The target is bacterial holo-[acyl-carrier-protein] synthase: MEVFGIGIDIVEIGRIEETLERHGERFLEKILTEAERAYCLSHKRPAVHVAARFAAKEAISKAFGTGIGKDLGWLDVEVIRHETGAPLVRLYGAGAVFARSVGIAEVKISISHARDYAVAHAMAMIR

The starting design is a 69-residue minibinder: SLVEELEKEFLALLEELKADGDAYSMFKTKYNHFKQNESYFSDKAKAQFFTTMIKLSKKMLKKMAEAAQ

A model of the two together, with the target as the first chain:
Amino acid sequence: MEVFGIGIDIVEIGRIEETLERHGERFLEKILTEAERAYCLSHKRPAVHVAARFAAKEAISKAFGTGIGKDLGWLDVEVIRHETGAPLVRLYGAGAVFARSVGIAEVKISISHARDYAVAHAMAMIR
Amino acid sequence: SLVEELEKEFLALLEELKADGDAYSMFKTKYNHFKQNESYFSDKAKAQFFTTMIKLSKKMLKKMAEAAQ
């Protein structure tokens, strides 16, 4: 397996908090799947987990070389949790079609967050 | 090599990030993830990774310096 592309993104959690205060759940519906929203909202400070997923989706879009748009939308990417707690990526819609068209077989991610920031690193893998 | 020089530059910035344990931990985690998967990277992809890490580390260090004032 080889690397098709990589992406790294950093998100300020405070900016996510401001956006949530201003726009509420409409913001979350634009960028997160129902399962992702349920996960994030189950926590004391949802913005931490929202920022992590925002950073992950941005990083994946950079790894694909597309950015967020018609070839890979926000809702084309779902961050899920393996039984071990590790983050996994599921692709849908146009994003899944794009991945198949360029031979991307797997997307590996690393997500971390702290008090003020979330950081994500994504690797798009070719078989 | 270019990759070795870029890695050395990033690791020096990572030492500076220790002034903020949260910042250090975030960048260290990404470096560790890279090292765990290093065999999948071409030299070009490795250089790309470190170039990006250097840029982001410098941005973070700038924000830390501004916050200290």

The site lies mostly on the target's β-strands. Val3, Ile6, Ile8, Ile10, Val119, Met123 and Met125 offer nonpolar surface, alongside Ser110, Ser112, His113, Tyr117 and His121, while loops contribute Met1, Ala114 and Arg115. Every structure and every shift in binding here is computed, and none has been checked by measurement. Each mutant is built on the best design so far, the baseline, and compared with it.

## Met26His

Does Met26His, in the binder's second helix, improve, impair or maintain binding? It is predicted to impair it, so the starting design remains the baseline. Neither version settles into a reliable position on the target, which leaves no contacts to explain the difference.

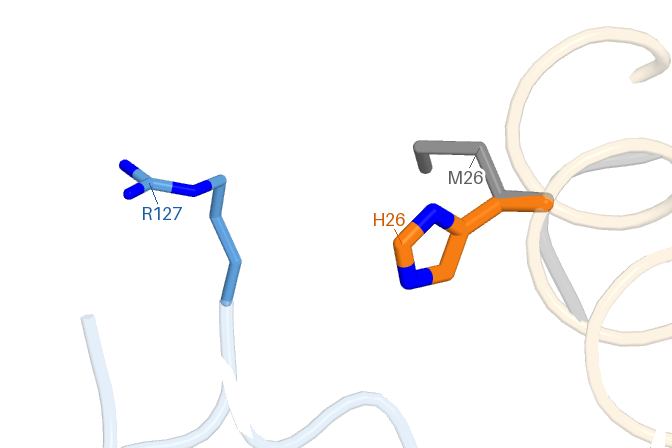
Met26His near target Arg127, with the old binder laid onto the new pose, the old side chain in gray, the new in orange and target residues in blue. Each close-up shows one of several predicted models, with close polar atoms joined by dashes; the text follows the consensus of the predictions, so the two can differ.

## Ala45Leu

Would Ala45Leu, in the third helix, outcompete the baseline for the target? Yes, and by a wide predicted margin. The previously uncertain complex now has a defined arrangement, with Leu45 resting against target Val3. Leucine reaches farther than alanine, and its nonpolar tip probably helps anchor the helix on the strand. This mutant becomes the baseline.

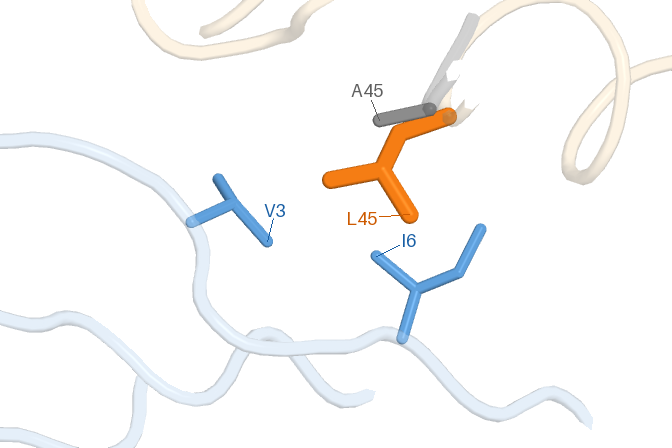
Ala45Leu with target Val3 and Ile6.

## Tyr40Phe + Phe41Asn

What does Tyr40Phe + Phe41Asn do to affinity? It sharply reduces the predicted affinity. In the baseline, Tyr40 ends the second helix, lying against target Met1 and Met125 and sharing a backbone hydrogen bond with Val3. Phe41, in the following loop, covers target Val3, Ile6 and Met123. The mutant cannot be placed reliably. A polar amide seems a poor match for that greasy patch, but its effect cannot be separated from the loss of the tyrosine hydroxyl.

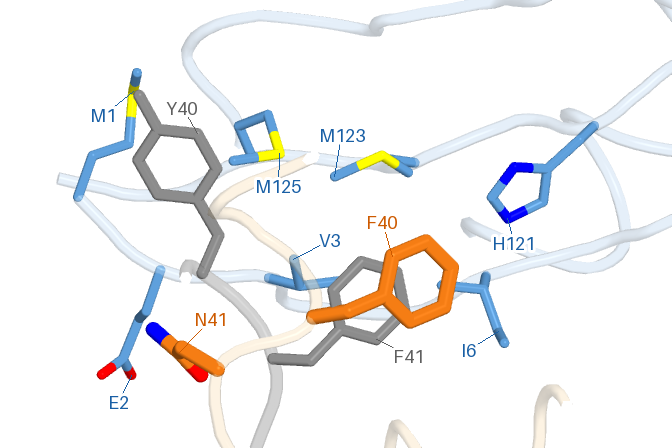
Tyr40Phe + Phe41Asn laid onto the baseline pose, with target Met1, Val3, Ile6, Met123 and Met125.

## Tyr40Lys

Is Tyr40Lys likely to help binding, hurt it or leave it intact? It is expected to hurt it badly. The ring that lay against target Met1 and Met125 is gone, and so is any well-defined complex. Lysine has the same backbone atoms to offer target Val3, so the trouble probably comes from putting a flexible, charged side chain between methionines.

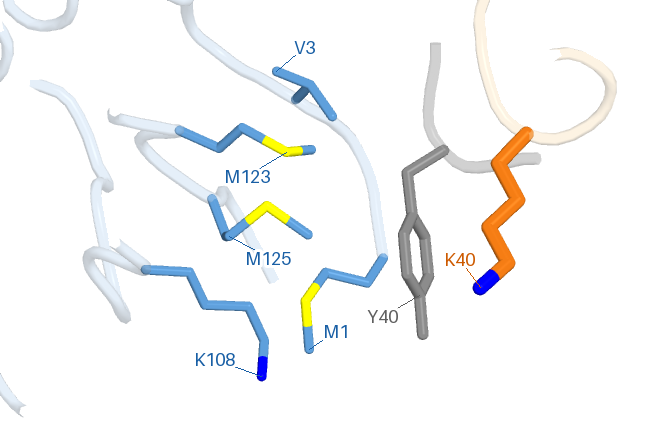
Tyr40Lys with target Met1, Val3, Lys108, Met123 and Met125.

## Phe49Ala

Would Phe49Ala beat the baseline to the target? No, it is predicted to lose heavily. Phe49 extends from the third helix onto target Ile6, Ile8 and His121, and with alanine there the binder's placement becomes uncertain. A methyl group is presumably too short to reach these residues and offers no other interaction in exchange.

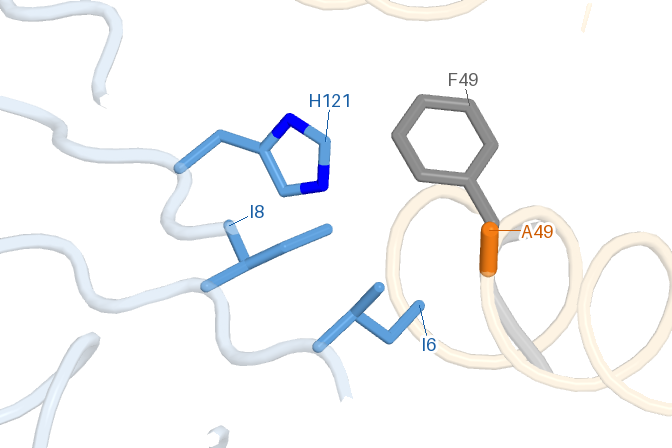
Phe49Ala laid onto the baseline pose, with target Ile6, Ile8 and His121.

## Thr29Asp

How does affinity respond to Thr29Asp, in the second helix? The computed affinity rises greatly. Threonine only grazes target Ser110 and Ser112, whereas aspartate forms a hydrogen bond with Ser112. Binder Met26 also gains contact with target His113. A carboxylate is a good acceptor for a serine hydroxyl, and the pairing may seat this stretch of helix more firmly. Asp29 joins Leu45 in the baseline.

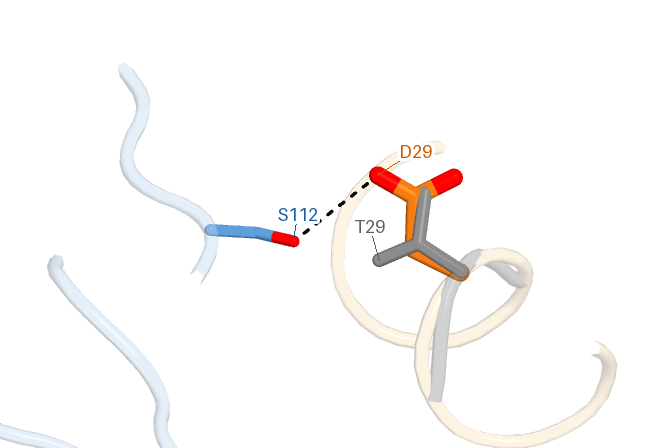
Thr29Asp with target Ser112.

## Met60Glu

Should Met60Glu, in the third helix, strengthen, weaken or preserve binding? The prediction is a severe weakening. Both side chains lie against target Tyr117, and the mutant even adds a salt bridge between binder Lys63 and target Glu12, so the contacts do not explain the result. One possibility is the cost of stripping water from a carboxylate where methionine sat comfortably.

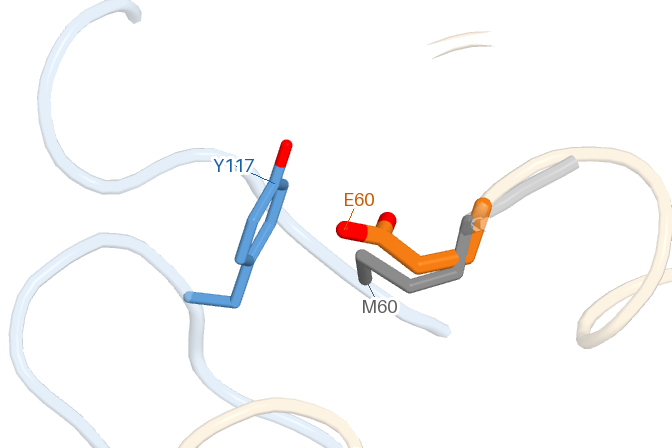
Met60Glu with target Tyr117.

## Tyr40Leu

Could Tyr40Leu displace the baseline from the target? No, it is expected to lose. Where tyrosine presses on target Met1 and Met125, leucine merely brushes Met1, Val3, Met123 and Met125. The backbone hydrogen bond to Val3 disappears, and binder Phe41 loses its own contact with that valine. Together with the lysine mutant, this suggests that nonpolar character is not enough and that the ring's size and shape matter.

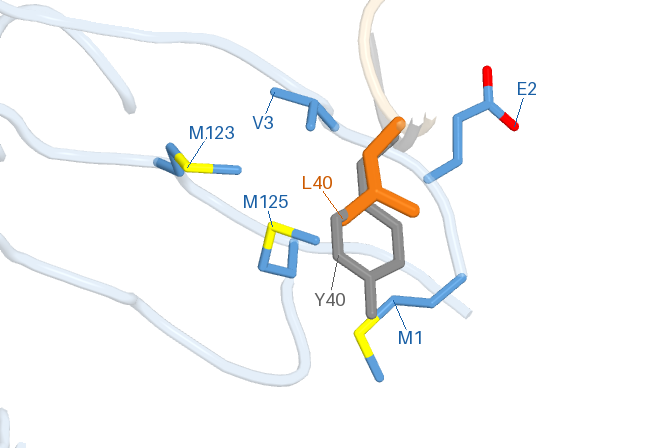
Tyr40Leu with target Met1, Glu2, Val3, Met123 and Met125.

## Met26Gln

What happens to affinity with Met26Gln? It falls steeply in the prediction. Met26 nestles among target His113, Ala114, Tyr117 and Val119. Glutamine touches Ser112, His113 and Val119 and forms hydrogen bonds to the backbone of Tyr117 and Val119. Meanwhile, binder Asp22 loses its hydrogen bond to the backbone of target Arg115, Asp29 loses its bond to target Ser112, and Lys30 leaves target Ile111. Satisfying the new amide appears to come at its neighbors' expense.

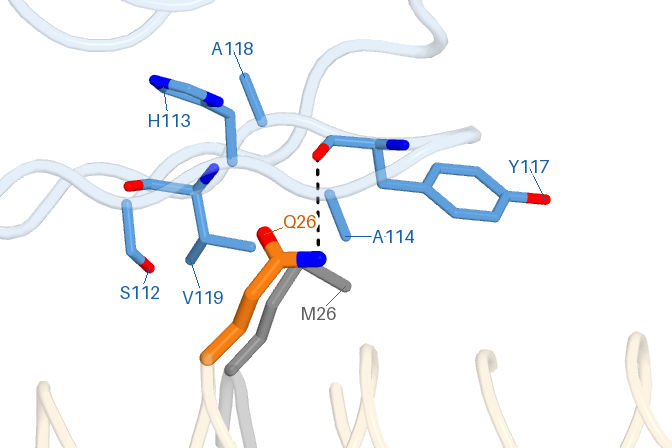
Met26Gln with target Ser112, His113, Ala114, Tyr117 and Val119.

## His33Gln

Is binding better, worse or unchanged with His33Gln, in the second helix? It is predicted to be much worse. Histidine leans on target Ser110 and forms a hydrogen bond with His121, while glutamine bonds to Ser110 instead. Binder Lys30 loses contact with target Ile111, and Tyr40 loses its backbone bond to target Val3. A new salt bridge from binder Lys63 to target Glu12 does not compensate. The rigid ring may help hold the whole helix in register.

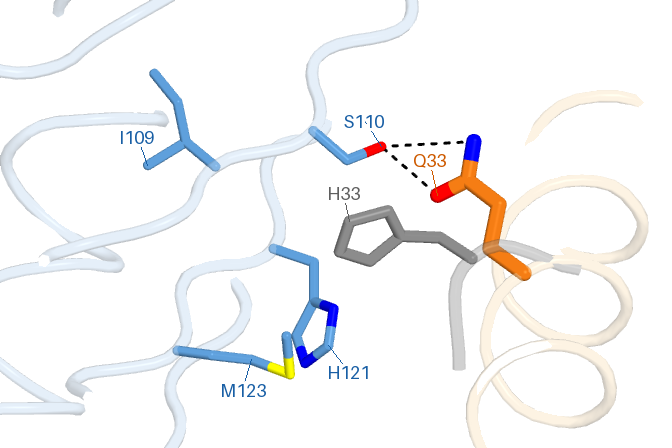
His33Gln with target Ile109, Ser110, His121 and Met123.

## Lys30Trp + Thr52Ile

Would Lys30Trp + Thr52Ile win a contest with the baseline? No, it is predicted to trail far behind. On the second helix, Lys30 forms hydrogen bonds with target Ser110 and Ser112 and runs along Ile111 and Val119. Tryptophan keeps Val119 but turns toward Ile8 and Ile10. On the third helix, residue 52 touches target Ile8 either way. Binder Met26 loses target His113, and binder Met53 loses Ile8. Crowding by the bulky indole is plausible, although neither change is tested alone.

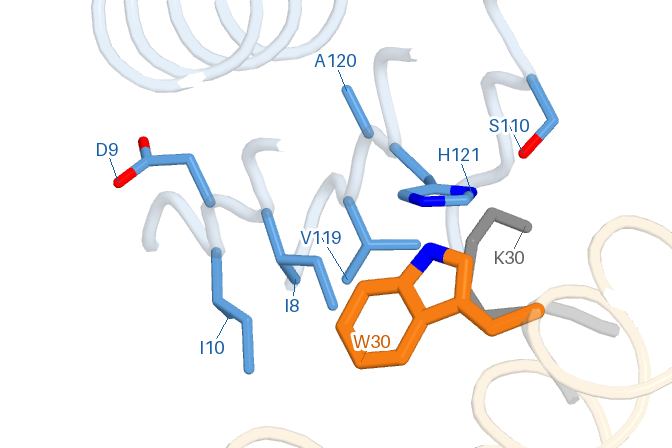
Lys30Trp with target Ile8, Ile10, Ser110, Val119 and His121.

## Met26Asn

What does Met26Asn do to affinity for the target? It lowers the modelled affinity. Asparagine bonds to target Ser112 and the backbone of Tyr117, but of methionine's packing partners it keeps only Val119. Binder Asp29 switches from target Ser112 to Ser110, and binder Asp22 approaches the like charge of target Asp116. With histidine, glutamine and asparagine all falling short, position 26 seems to prefer a pliable, nonpolar side chain.

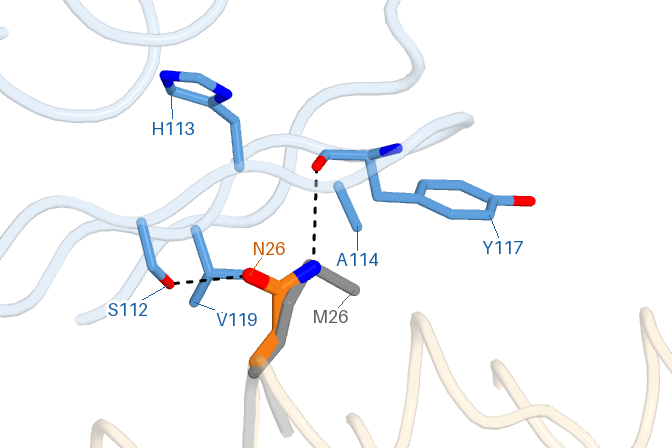
Met26Asn with target Ser112, His113, Ala114, Tyr117 and Val119.

## Ala23Ile + Lys30Val

Does Ala23Ile + Lys30Val, both in the second helix, improve, impair or maintain binding? It is predicted to improve it. Ala23 has no lasting contact, and isoleucine just reaches target Ala114. Val30 gives up lysine's hydrogen bonds to the serines and sits against target Val119 and His121. Binder Met26 trades target Ala114 for Ser112 and Ala118, while Asp29 settles against Ser112. A compact side chain at position 30 may let the helix fit more snugly, but the credit belongs to the pair. Both changes enter the baseline.

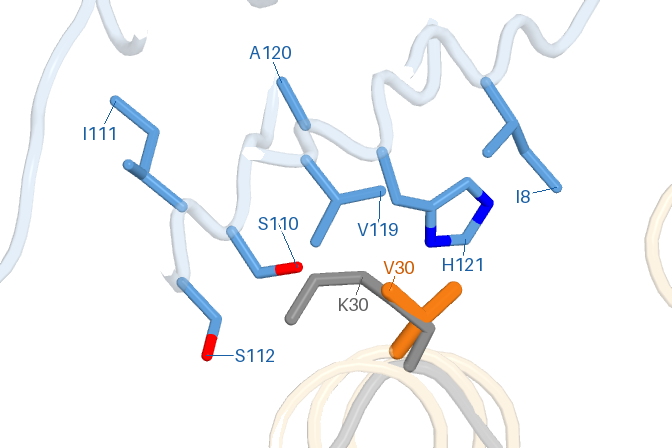
Lys30Val with target Ser110, Ser112, Val119 and His121.

## Asp22Met

Would Asp22Met, early in the second helix, outcompete the baseline? Probably not, as the two are evenly matched in the prediction, and the baseline stands. Aspartate touches target Ala114, forms a salt bridge with Arg115 and bonds to that residue's backbone. Methionine simply lies against both residues, and binder Lys63 gains contact with target Tyr117. The added packing may offset the lost polar interactions.

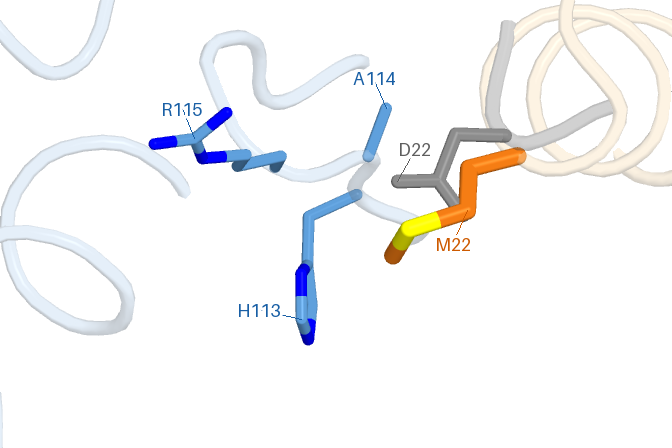
Asp22Met with target His113, Ala114 and Arg115.

## Asp22Asn

Where does Asp22Asn leave affinity? The computed affinity stays about where it was, and aspartate is kept. Asparagine retains the contact with target Ala114 but makes neither the salt bridge nor the backbone hydrogen bond with Arg115. Those interactions apparently bring little net benefit, perhaps because water competes well for them on a loop.

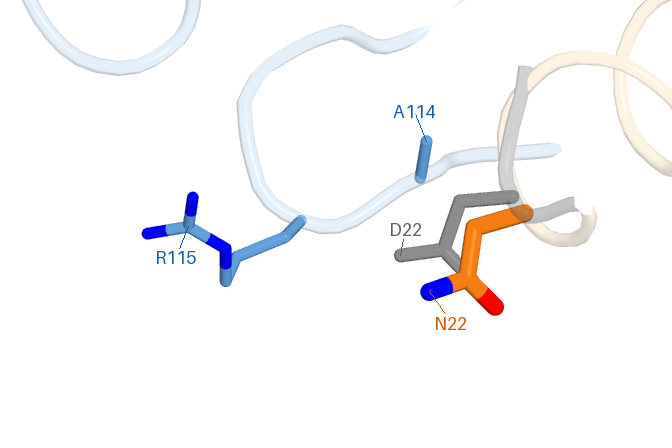
Asp22Asn with target Ala114 and Arg115.

## Gln48Val + Phe49Asn

Will Gln48Val + Phe49Asn, in the third helix, raise, lower or maintain binding? It is expected roughly to maintain it, so neither change is carried forward. Residue 48 touches target Ile6 in both designs. Asn49 exchanges the ring's packing on target Ile6, Ile8 and His121 for a hydrogen bond to His121. Among other shifts, binder Val30 picks up target Ile8 as Met53 lets it go. Unlike alanine, asparagine offers something in return for the ring, though Val48 may also be compensating.

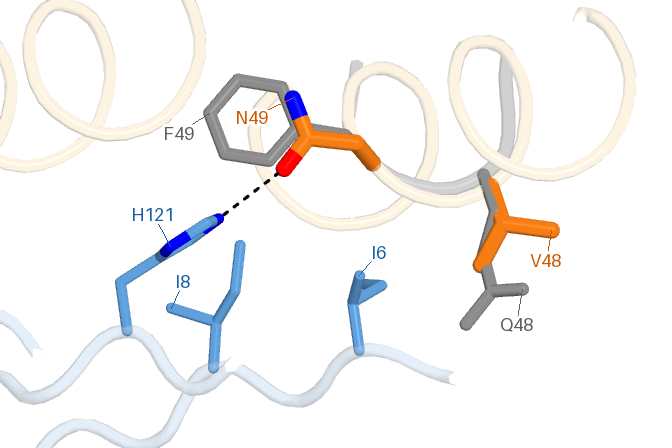
Gln48Val + Phe49Asn with target Ile6, Ile8 and His121.

## What the target wants

The best design overall carries Ala23Ile + Thr29Asp + Lys30Val + Ala45Leu: SLVEELEKEFLALLEELKADGDIYSMFKDVYNHFKQNESYFSDKLKAQFFTTMIKLSKKMLKKMAEAAQ

It is predicted to bind far better than the start, through a confidently modelled interface along its second and third helices.

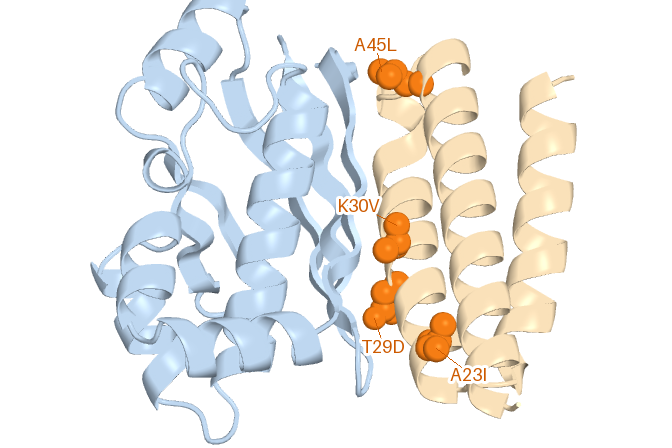
The whole final complex, with the target in pale blue, the binder in pale orange and the side chains that differ from the start as orange spheres.

The predictions favor nonpolar cover for the target's N-terminal strand and nearby methionines: tyrosine at binder position 40, leucine at 45 and, judging from a paired change, phenylalanine at 41. Near target Tyr117, they favor methionine at both 26 and 60. The preferred polar contacts are specific, with binder Asp29 meeting target Ser112 and His33 meeting target His121. Compact valine at 30 does well in company with isoleucine at 23.

There is more freedom at position 22, which accepts aspartate, asparagine or methionine, and at 49, where asparagine can replace phenylalanine when Val48 accompanies it. The predictions discourage alanine at 49, lysine or leucine at 40, glutamate at 60, glutamine at 33 and the bulky pairing of Trp30 with Ile52. They also discourage polar side chains at 26, even those that make hydrogen bonds of their own.